# Shaping a minibinder to the strand edge of TsaE

How can a small protein grip a surface that mixes exposed backbone, greasy side chains and negative charge? That is the problem posed by this site on TsaE, a tRNA threonylcarbamoyladenosine biosynthesis protein from *Desulfomonile tiedjei*. Polar groups give up water when buried, so they need suitable partners, while hydrophobic groups need a close fit. Every structure here, and every gain, loss or neutral effect, is a computational estimate rather than a measurement.

Target sequence: MRKTFEITSKSESDTFELGNAIGRILKPGDTIFMLGELGSGKTRLAKGIVSAAVGIPQEEVVSPTFTLINCFEGDFDVYHADLYRLAPNQVEGIGLEDALDQGGALIVEWADRINAFQEDTLIVHIRFGEVPDSRIINLEWQADGTWRNRLESAARALFNNWKLPDDPSVGLGTE

Starting binder, 63 residues: MELVVQFRFPAKSSEETRRRKVNRRIRMLERRGFRLFSSEFREVFFPNGRKVYLQILGLEKDN

Predicted structure:
């Protein structure tokens, strides 16, 4: 069973800070898939995750145009892949799973190119909101996976004014 | 198919560690049928005096 949580980001800064919150809970072996239209904020969110996970300022999260895979060295390595240019049948050949085999974490933009990967992946959907500069960010995870408790902790630390699946006022009643 | 892979290493990283990580990735991609056609090393400086090393690989795979 998959769980979801929706967040409204009011600015690029909010999107980056959400990335930081996710990056602080990132662990070796994690995979994050990012889906959304061009310009929706996937790269801003990815930079926030890398910055916090590796412990470097956002300007050091460099990604030259058309680089498919970026490896950032940290306590564990963080791989950022952008699959925009690849067809689904080309993705398996570039060895994204090797990042995980080496004890790293993998963040993938344009992950709709991927047919299958590990089920305990955090999936992030980003779309434009109704107000300029706003974005609607939907987090999706396996209910019995490893993300649930970590996301709850991150959300409480950063998103006090946002509703969460474990908030009694939300009344998820689906249990 | 062309693949561009970039490594970002902190200034304190040793050349030996950087070379080992880059070579491991090259060997793994070669086992997948890629062939290295370029390897560029760059130093990138930031306004606060911080520096990083980039290693940028170009690989290709014939059909």
């Amino acid at each position: 069973m998959r769980k979801t949580f929706e967040i409204t980001s009011k600015s690029e800064s909010d999107t980056f800070e959400l990335g930081n919150a996710i990056g602080r809970i990132l662990k070796p072996g994690d995979t994050i898939f990012m889906l959304g239209e061009l310009g929706s904020g996937k790269t801003r969110l990815a930079k926030g995750i890398v910055s916090a996970a590796v412990g470097i300022p956002q300007e050091e999260v460099v990604s030259p145009t058309f680089t498919l895979i970026n490896c950032f060295e940290g306590d564990f390595d963080v791989y950022h892949a952008d699959l925009y240019r690849l067809a689904p049948n080309q993705v398996e050949g570039i060895g994204l799973e090797d990042a995980l085999d080496q004890g790293g974490a993998l963040i993938v933009e344009w992950a709709d190119r991927i047919n299958a990967f590990q089920e305990d992946t955090l999936i992030v959907h980003i779309r434009f909101g109704e107000v300029p500069d706003s974005r609607i960010i939907n987090l999706e995870w396996q209910a019995d996976g490893t993300w649930r408790n970590r996301l709850e902790s991150a959300a409480r630390a950063l998103f006090n004014n946002w509703k969460l699946p474990d908030d009694p006022s939300v009344g998820l009643g689906t249990e | 198919m062309e693949l561009v892979v970039q490594f970002r290493f902190p200034a304190k990283s040793s050349e030996e560690t950087r070379r080992r990580k880059v070579n491991r990735r090259i060997r793994m991609l070669e086992r997948r049928g890629f062939r290295l056609f370029s390897s560029e090393f760059r130093e990138v400086f930031f306004p606060n005096g911080r520096k990083v090393y980039l290693q940028i690989l170009g690989l290709e795979k014939d059909n």

The binder's first strand pairs with the target's backbone from Leu68 to Glu73. Its helix faces an acidic region that includes the target's Glu97 and Asp98, and its other strands reach the target's Glu59 and Glu60. All changes are made in the binder, each time on the best design so far.

## M1N

The M1N design is compared with the starting binder, and its predicted binding is worse. Met1, at the tip of the first strand, rests against the target's Gln90 and Ile94. Asparagine hydrogen-bonds to Gln90 but leaves Ile94, and that polar bond seems a poor exchange for hydrophobic contact. The change is dropped.

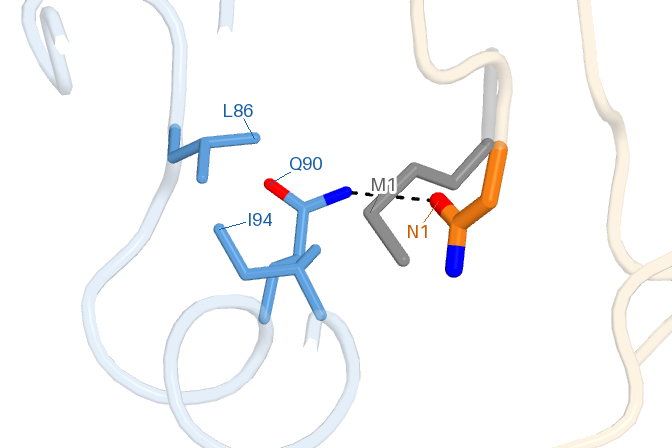
M1N beside the target's Leu86, Gln90 and Ile94, with the old side chain in gray, the new one in orange and target residues in blue. Here and below, any dashes link polar atoms that lie close in one sampled model; the text follows the consensus of the predictions, so the two can differ.

## L3W, R8Y and F46M

With L3W, R8Y and F46M, predicted affinity falls. In the first strand, Trp3 reaches the target's Leu86 but loses Ile69 and Ile94, while Tyr8 gives up arginine's salt bridge to Glu60. In the second strand, Met46 trades the target's Glu59 for Pro57. The binder's Val4 also loses its backbone bond to the target's Ile69, suggesting that the bulkier first strand sits less well. No single change can be blamed, and none is kept.

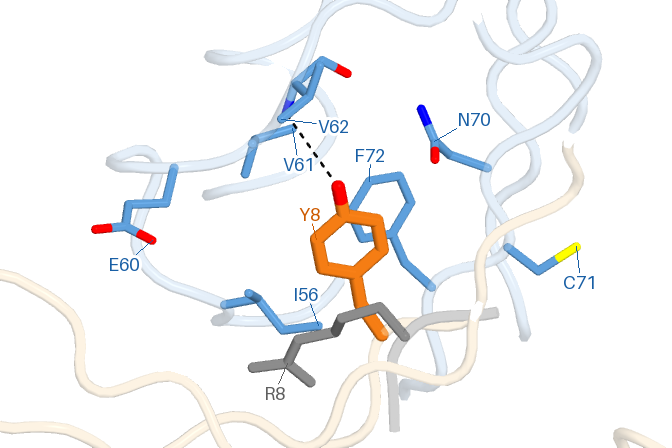
R8Y near the target's Glu60, Asn70 and Phe72.

## R8P, R25E and F46L

After R8P, R25E and F46L, the binder is expected to bind far more loosely. No reliable bound arrangement emerges, so only the old contacts offer clues. Arg8 pairs with the target's backbone at Cys71 and Glu73, and proline lacks the amide hydrogen to donate there. Arg25, in the helix, forms a salt bridge with the target's Asp98, which glutamate could repel. Leu46 removes a ring from beside the target's Glu59 and Glu60. The set is discarded.

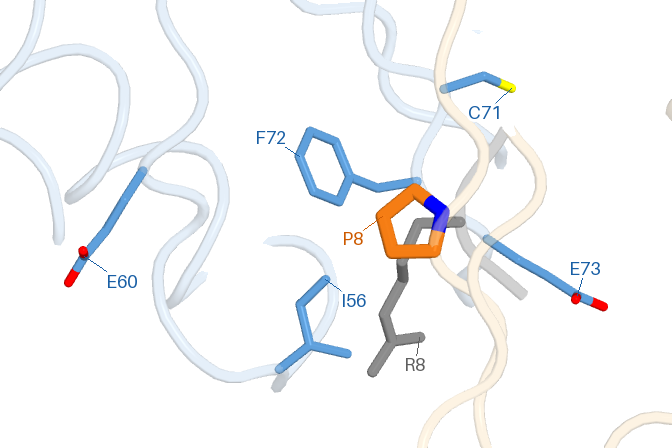
R8P beside the target's Cys71, Phe72 and Glu73.

## E2Q

Set against the best design so far, E2Q is predicted to bind about equally well. Neither glutamate nor glutamine at this first-strand position makes lasting contact with the target, which may be why removing the charge matters little. Glu2 stays.

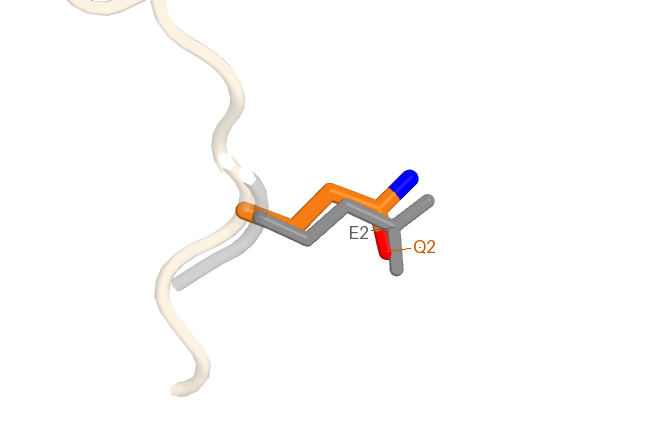
E2Q, with no target residue close enough to be drawn.

## M1F

With M1F, computed affinity rises. Phenylalanine keeps methionine's contacts with the target's Gln90 and Ile94 and extends to Leu86. Its broad ring probably covers more of this hydrophobic patch, consistent with the decline seen for small, polar asparagine. This becomes the best design so far.

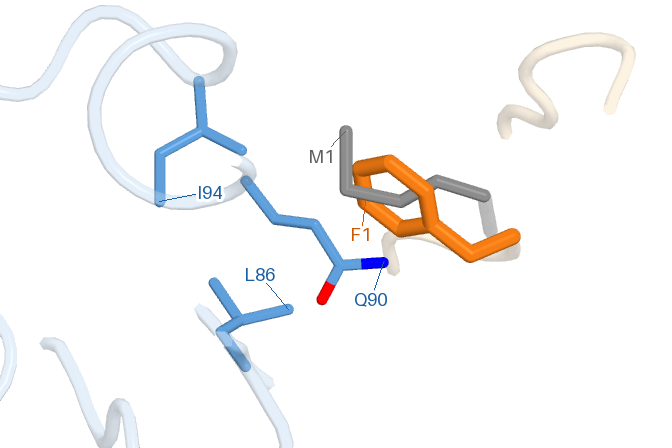
M1F among the target's Leu86, Gln90 and Ile94.

## R50S

After R50S, modelled binding is much as before. Arg50, in the third strand, lies against the target's Glu60 and forms a salt bridge with it. Serine offers a hydrogen bond instead, so the charge appears dispensable here. Arg50 is retained.

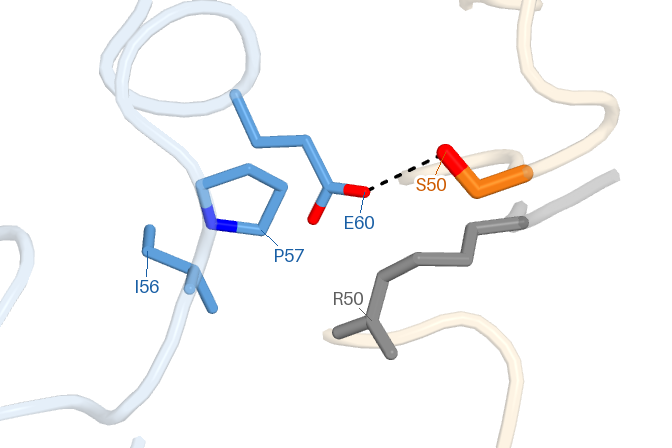
R50S near the target's Pro57 and Glu60.

## F46H

The F46H design is judged roughly equivalent in predicted binding. Phe46 touches the target's Glu59 and Glu60, whereas histidine's smaller ring touches only Glu60. The binder's Gln6 also loses its side-chain contacts with the target's Val62, Pro64 and Asn70. The contacts do not explain why these losses cost so little. Phe46 stays.

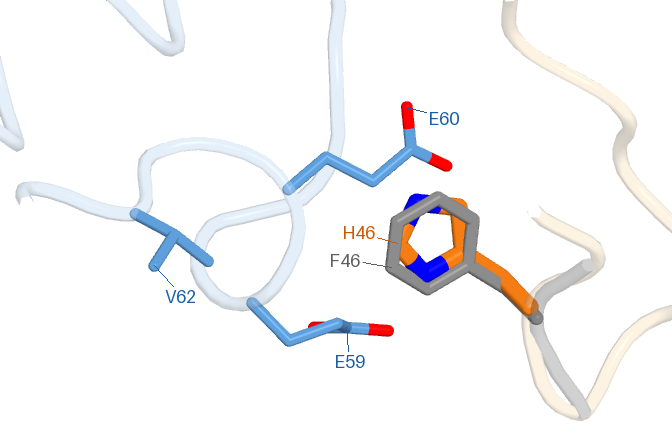
F46H beside the target's Glu59 and Glu60.

## V4M

With V4M, expected affinity drops. Val4 lies against the target's Phe66 and Thr67 and makes backbone bonds with Leu68 and Ile69. Methionine loses both the Phe66 contact and the Leu68 bond, and the binder's Gln6 loses the same contacts as with F46H. A long, flexible side chain may hold this part of the strand less well than a compact one. The change is set aside.

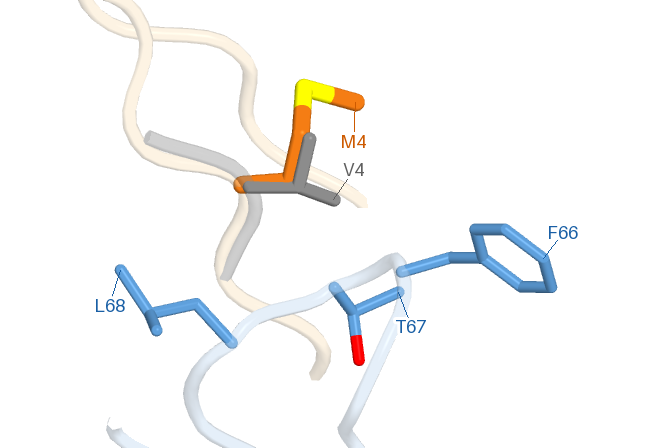
V4M next to the target's Phe66, Thr67 and Leu68.

## F34A

After F34A, the binder is predicted to bind about as before. Phe34 reaches the target's Ile94 from a loop, and alanine loses that contact, while the binder's Lys61 gains one with the target's Gly93. The ring may be redundant because the binder's Phe1 and Leu3 also cover Ile94. Phe34 is kept.

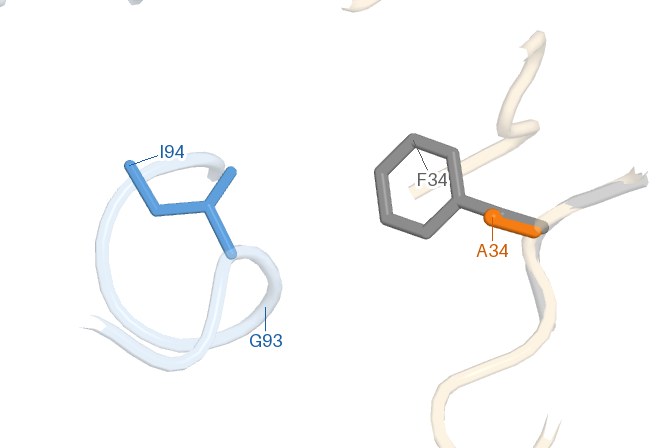
F34A near the target's Gly93 and Ile94.

## F1A, M28Q and R32K

The design with F1A, M28Q and R32K is compared with the best design so far, and its computed binding is far worse. Ala1 loses the target's Leu86, Gln90 and Ile94. The helix changes preserve their contacts: Gln28 still meets the target's Asp98, and Lys32 still touches Gly95 and forms a salt bridge with Glu97. Losing the ring is the likeliest cause, although this design does not isolate it. All three are dropped.

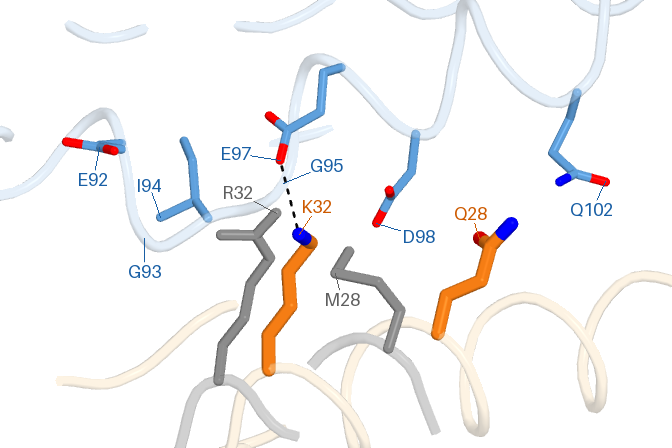
R32K and M28Q facing the target's Gly95, Glu97 and Asp98.

## F46L

With F46L alone, predicted affinity declines. Leucine keeps the target's Glu60 and loses Glu59. The binder's Gln6 slips from the target's Pro64, and Arg50 lies less closely against Glu60. Histidine loses Glu59 too without a clear penalty, so that contact is not a sufficient explanation. A flat ring may simply fit better than a branched chain. Phe46 remains.

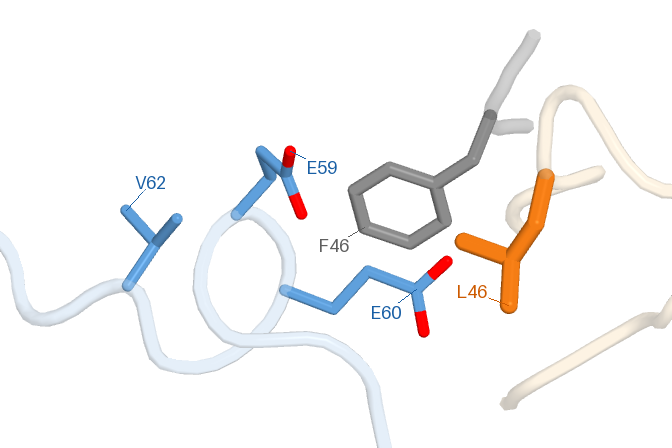
F46L beside the target's Glu59 and Glu60.

## Q6S

After Q6S, binding is expected to stay about the same. Serine gives up glutamine's hydrogen bond to the backbone of the target's Val62. It keeps the Pro64 contact, the bond to Asn70 and the strand pairing with Ile69 and Cys71, so a short polar side chain appears sufficient. Gln6 stays.

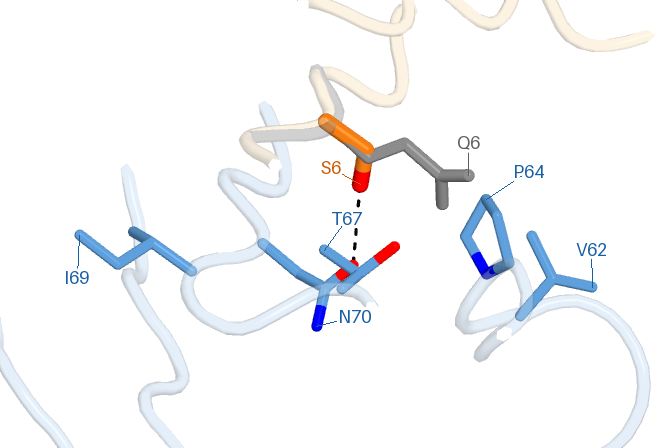
Q6S near the target's Val62, Pro64 and Asn70.

## F1Y, Q6E and L29I

The F1Y, Q6E and L29I design is judged far worse in predicted binding, and no dependable complex is obtained. Tyr1 adds a hydroxyl where phenylalanine meets a largely hydrophobic patch. Glu6 brings negative charge toward an acidic target and, unlike glutamine, cannot donate a side-chain hydrogen bond. Ile29 puts a helix-disfavoring branch where leucine only grazes the target's Ile94. Any of these could contribute, and none is kept.

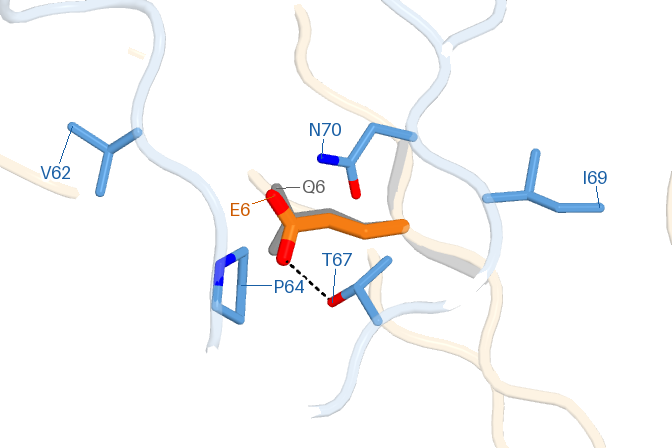
Q6E near the target's Val62, Pro64 and Asn70.

## F34H

With F34H, computed affinity stays about where it was. Histidine exchanges phenylalanine's contact with the target's Ile94 for a hydrogen bond to the backbone of Gly93. Together with the alanine result, this suggests a tolerant loop position. Phe34 is retained.

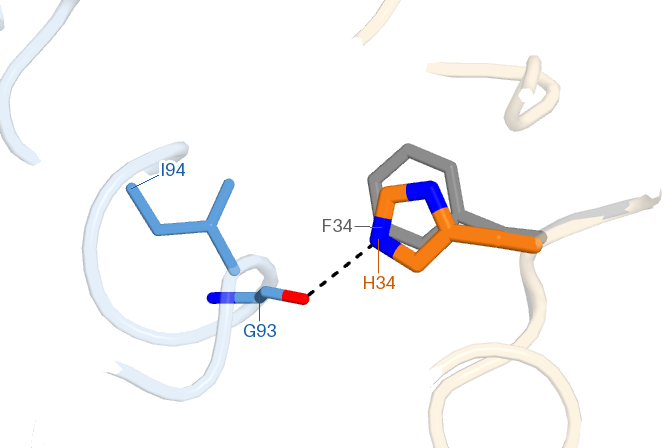
F34H beside the target's Gly93 and Ile94.

## R8Q

After R8Q, the binder is predicted to bind more tightly. Arginine touches the target's Ile56 and Phe72 and forms a salt bridge with Glu60. Glutamine gives up Ile56 and the salt bridge, but settles against Val62 and Phe72 and hydrogen-bonds to the backbone of Glu60 and Val62. Strand pairing is preserved. An amide can both donate and accept hydrogen bonds, which plausibly suits this backbone better than a long, charged side chain. This is now the best design so far.

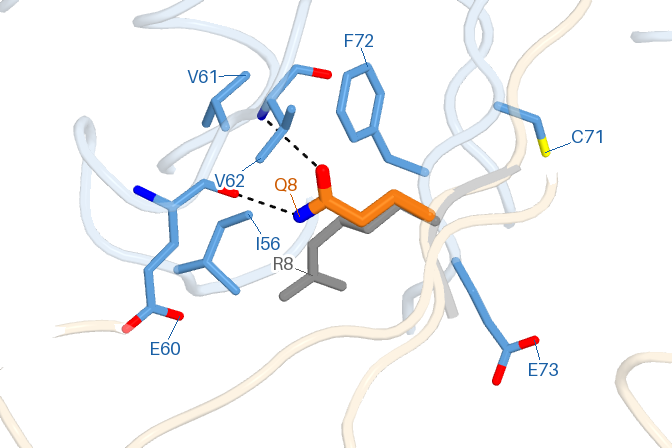
R8Q among the target's Glu60, Val62 and Phe72.

## V4P, F7L and R25S

Compared with the best design so far, the V4P, F7L and R25S design has better predicted binding. Pro4 keeps valine's contacts and adds side-chain contact with the target's Leu68. The modelled backbone bonds persist, presumably through proline's carbonyl, and its compact ring may steady the strand. The binder's Ile56 also gains the target's Phe66.

Meanwhile, Leu7 only brushes the target's Cys71, which phenylalanine lay against, and Ser25 abandons the salt bridge to Asp98. Pro4 is a plausible source of the gain, but credit belongs to the set, and all three are carried forward.

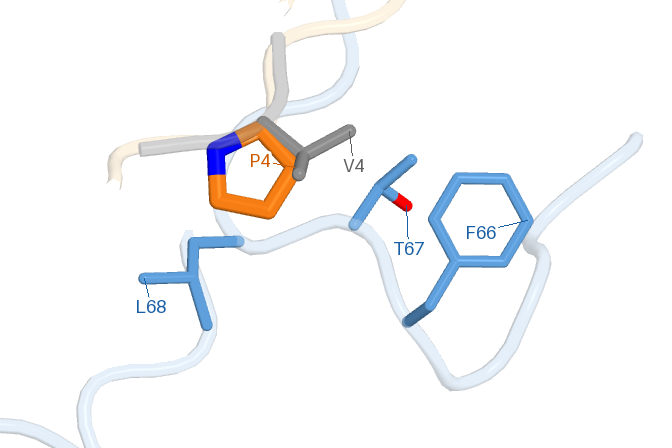
V4P against the target's Phe66, Thr67 and Leu68.

## The resulting binder

The overall best design carries M1F, V4P, F7L, R8Q and R25S. Its predicted binding is far better than that of the start, and its interface is modelled with confidence.

Final sequence: FELPVQLQFPAKSSEETRRRKVNRSIRMLERRGFRLFSSEFREVFFPNGRKVYLQILGLEKDN

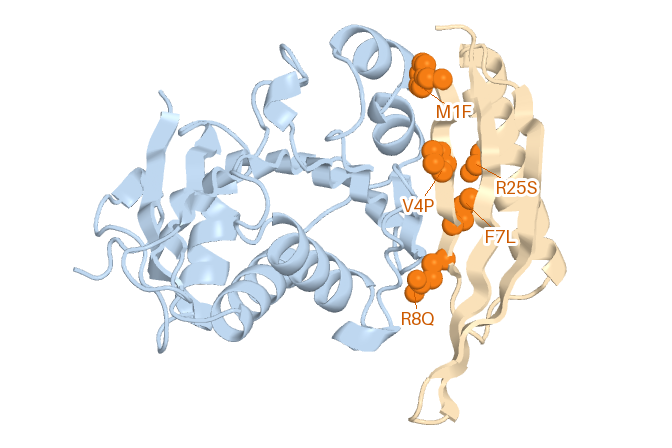
The whole final complex, with the target in pale blue, the binder in pale orange and side chains that differ from the start as orange spheres.

## What this target wants from a binder

The predictions favor an interface carried by the binder's first strand, paired through positions 4, 6 and 8 with the target's backbone from Leu68 to Glu73. They favor phenylalanine at position 1, over the target's Leu86 and Ile94, with Leu3 alongside. Position 4 suits a compact side chain, valine or proline, and position 6 accepts glutamine or serine. At position 8, glutamine bonded to the target's backbone is preferred to arginine.

Around that core, position 46 does best with a flat ring, while positions 2, 34 and 50 tolerate the substitutions tried. The binder's Lys21 and Arg32 retain salt bridges to the acidic surface, though neither is tested alone.

The predictions argue against asparagine at position 1, methionine at 4 and leucine at 46. Combined changes also suggest, less certainly, avoiding alanine at 1, bulky rings at 3 and 8, proline at 8 and added negative charge facing the target.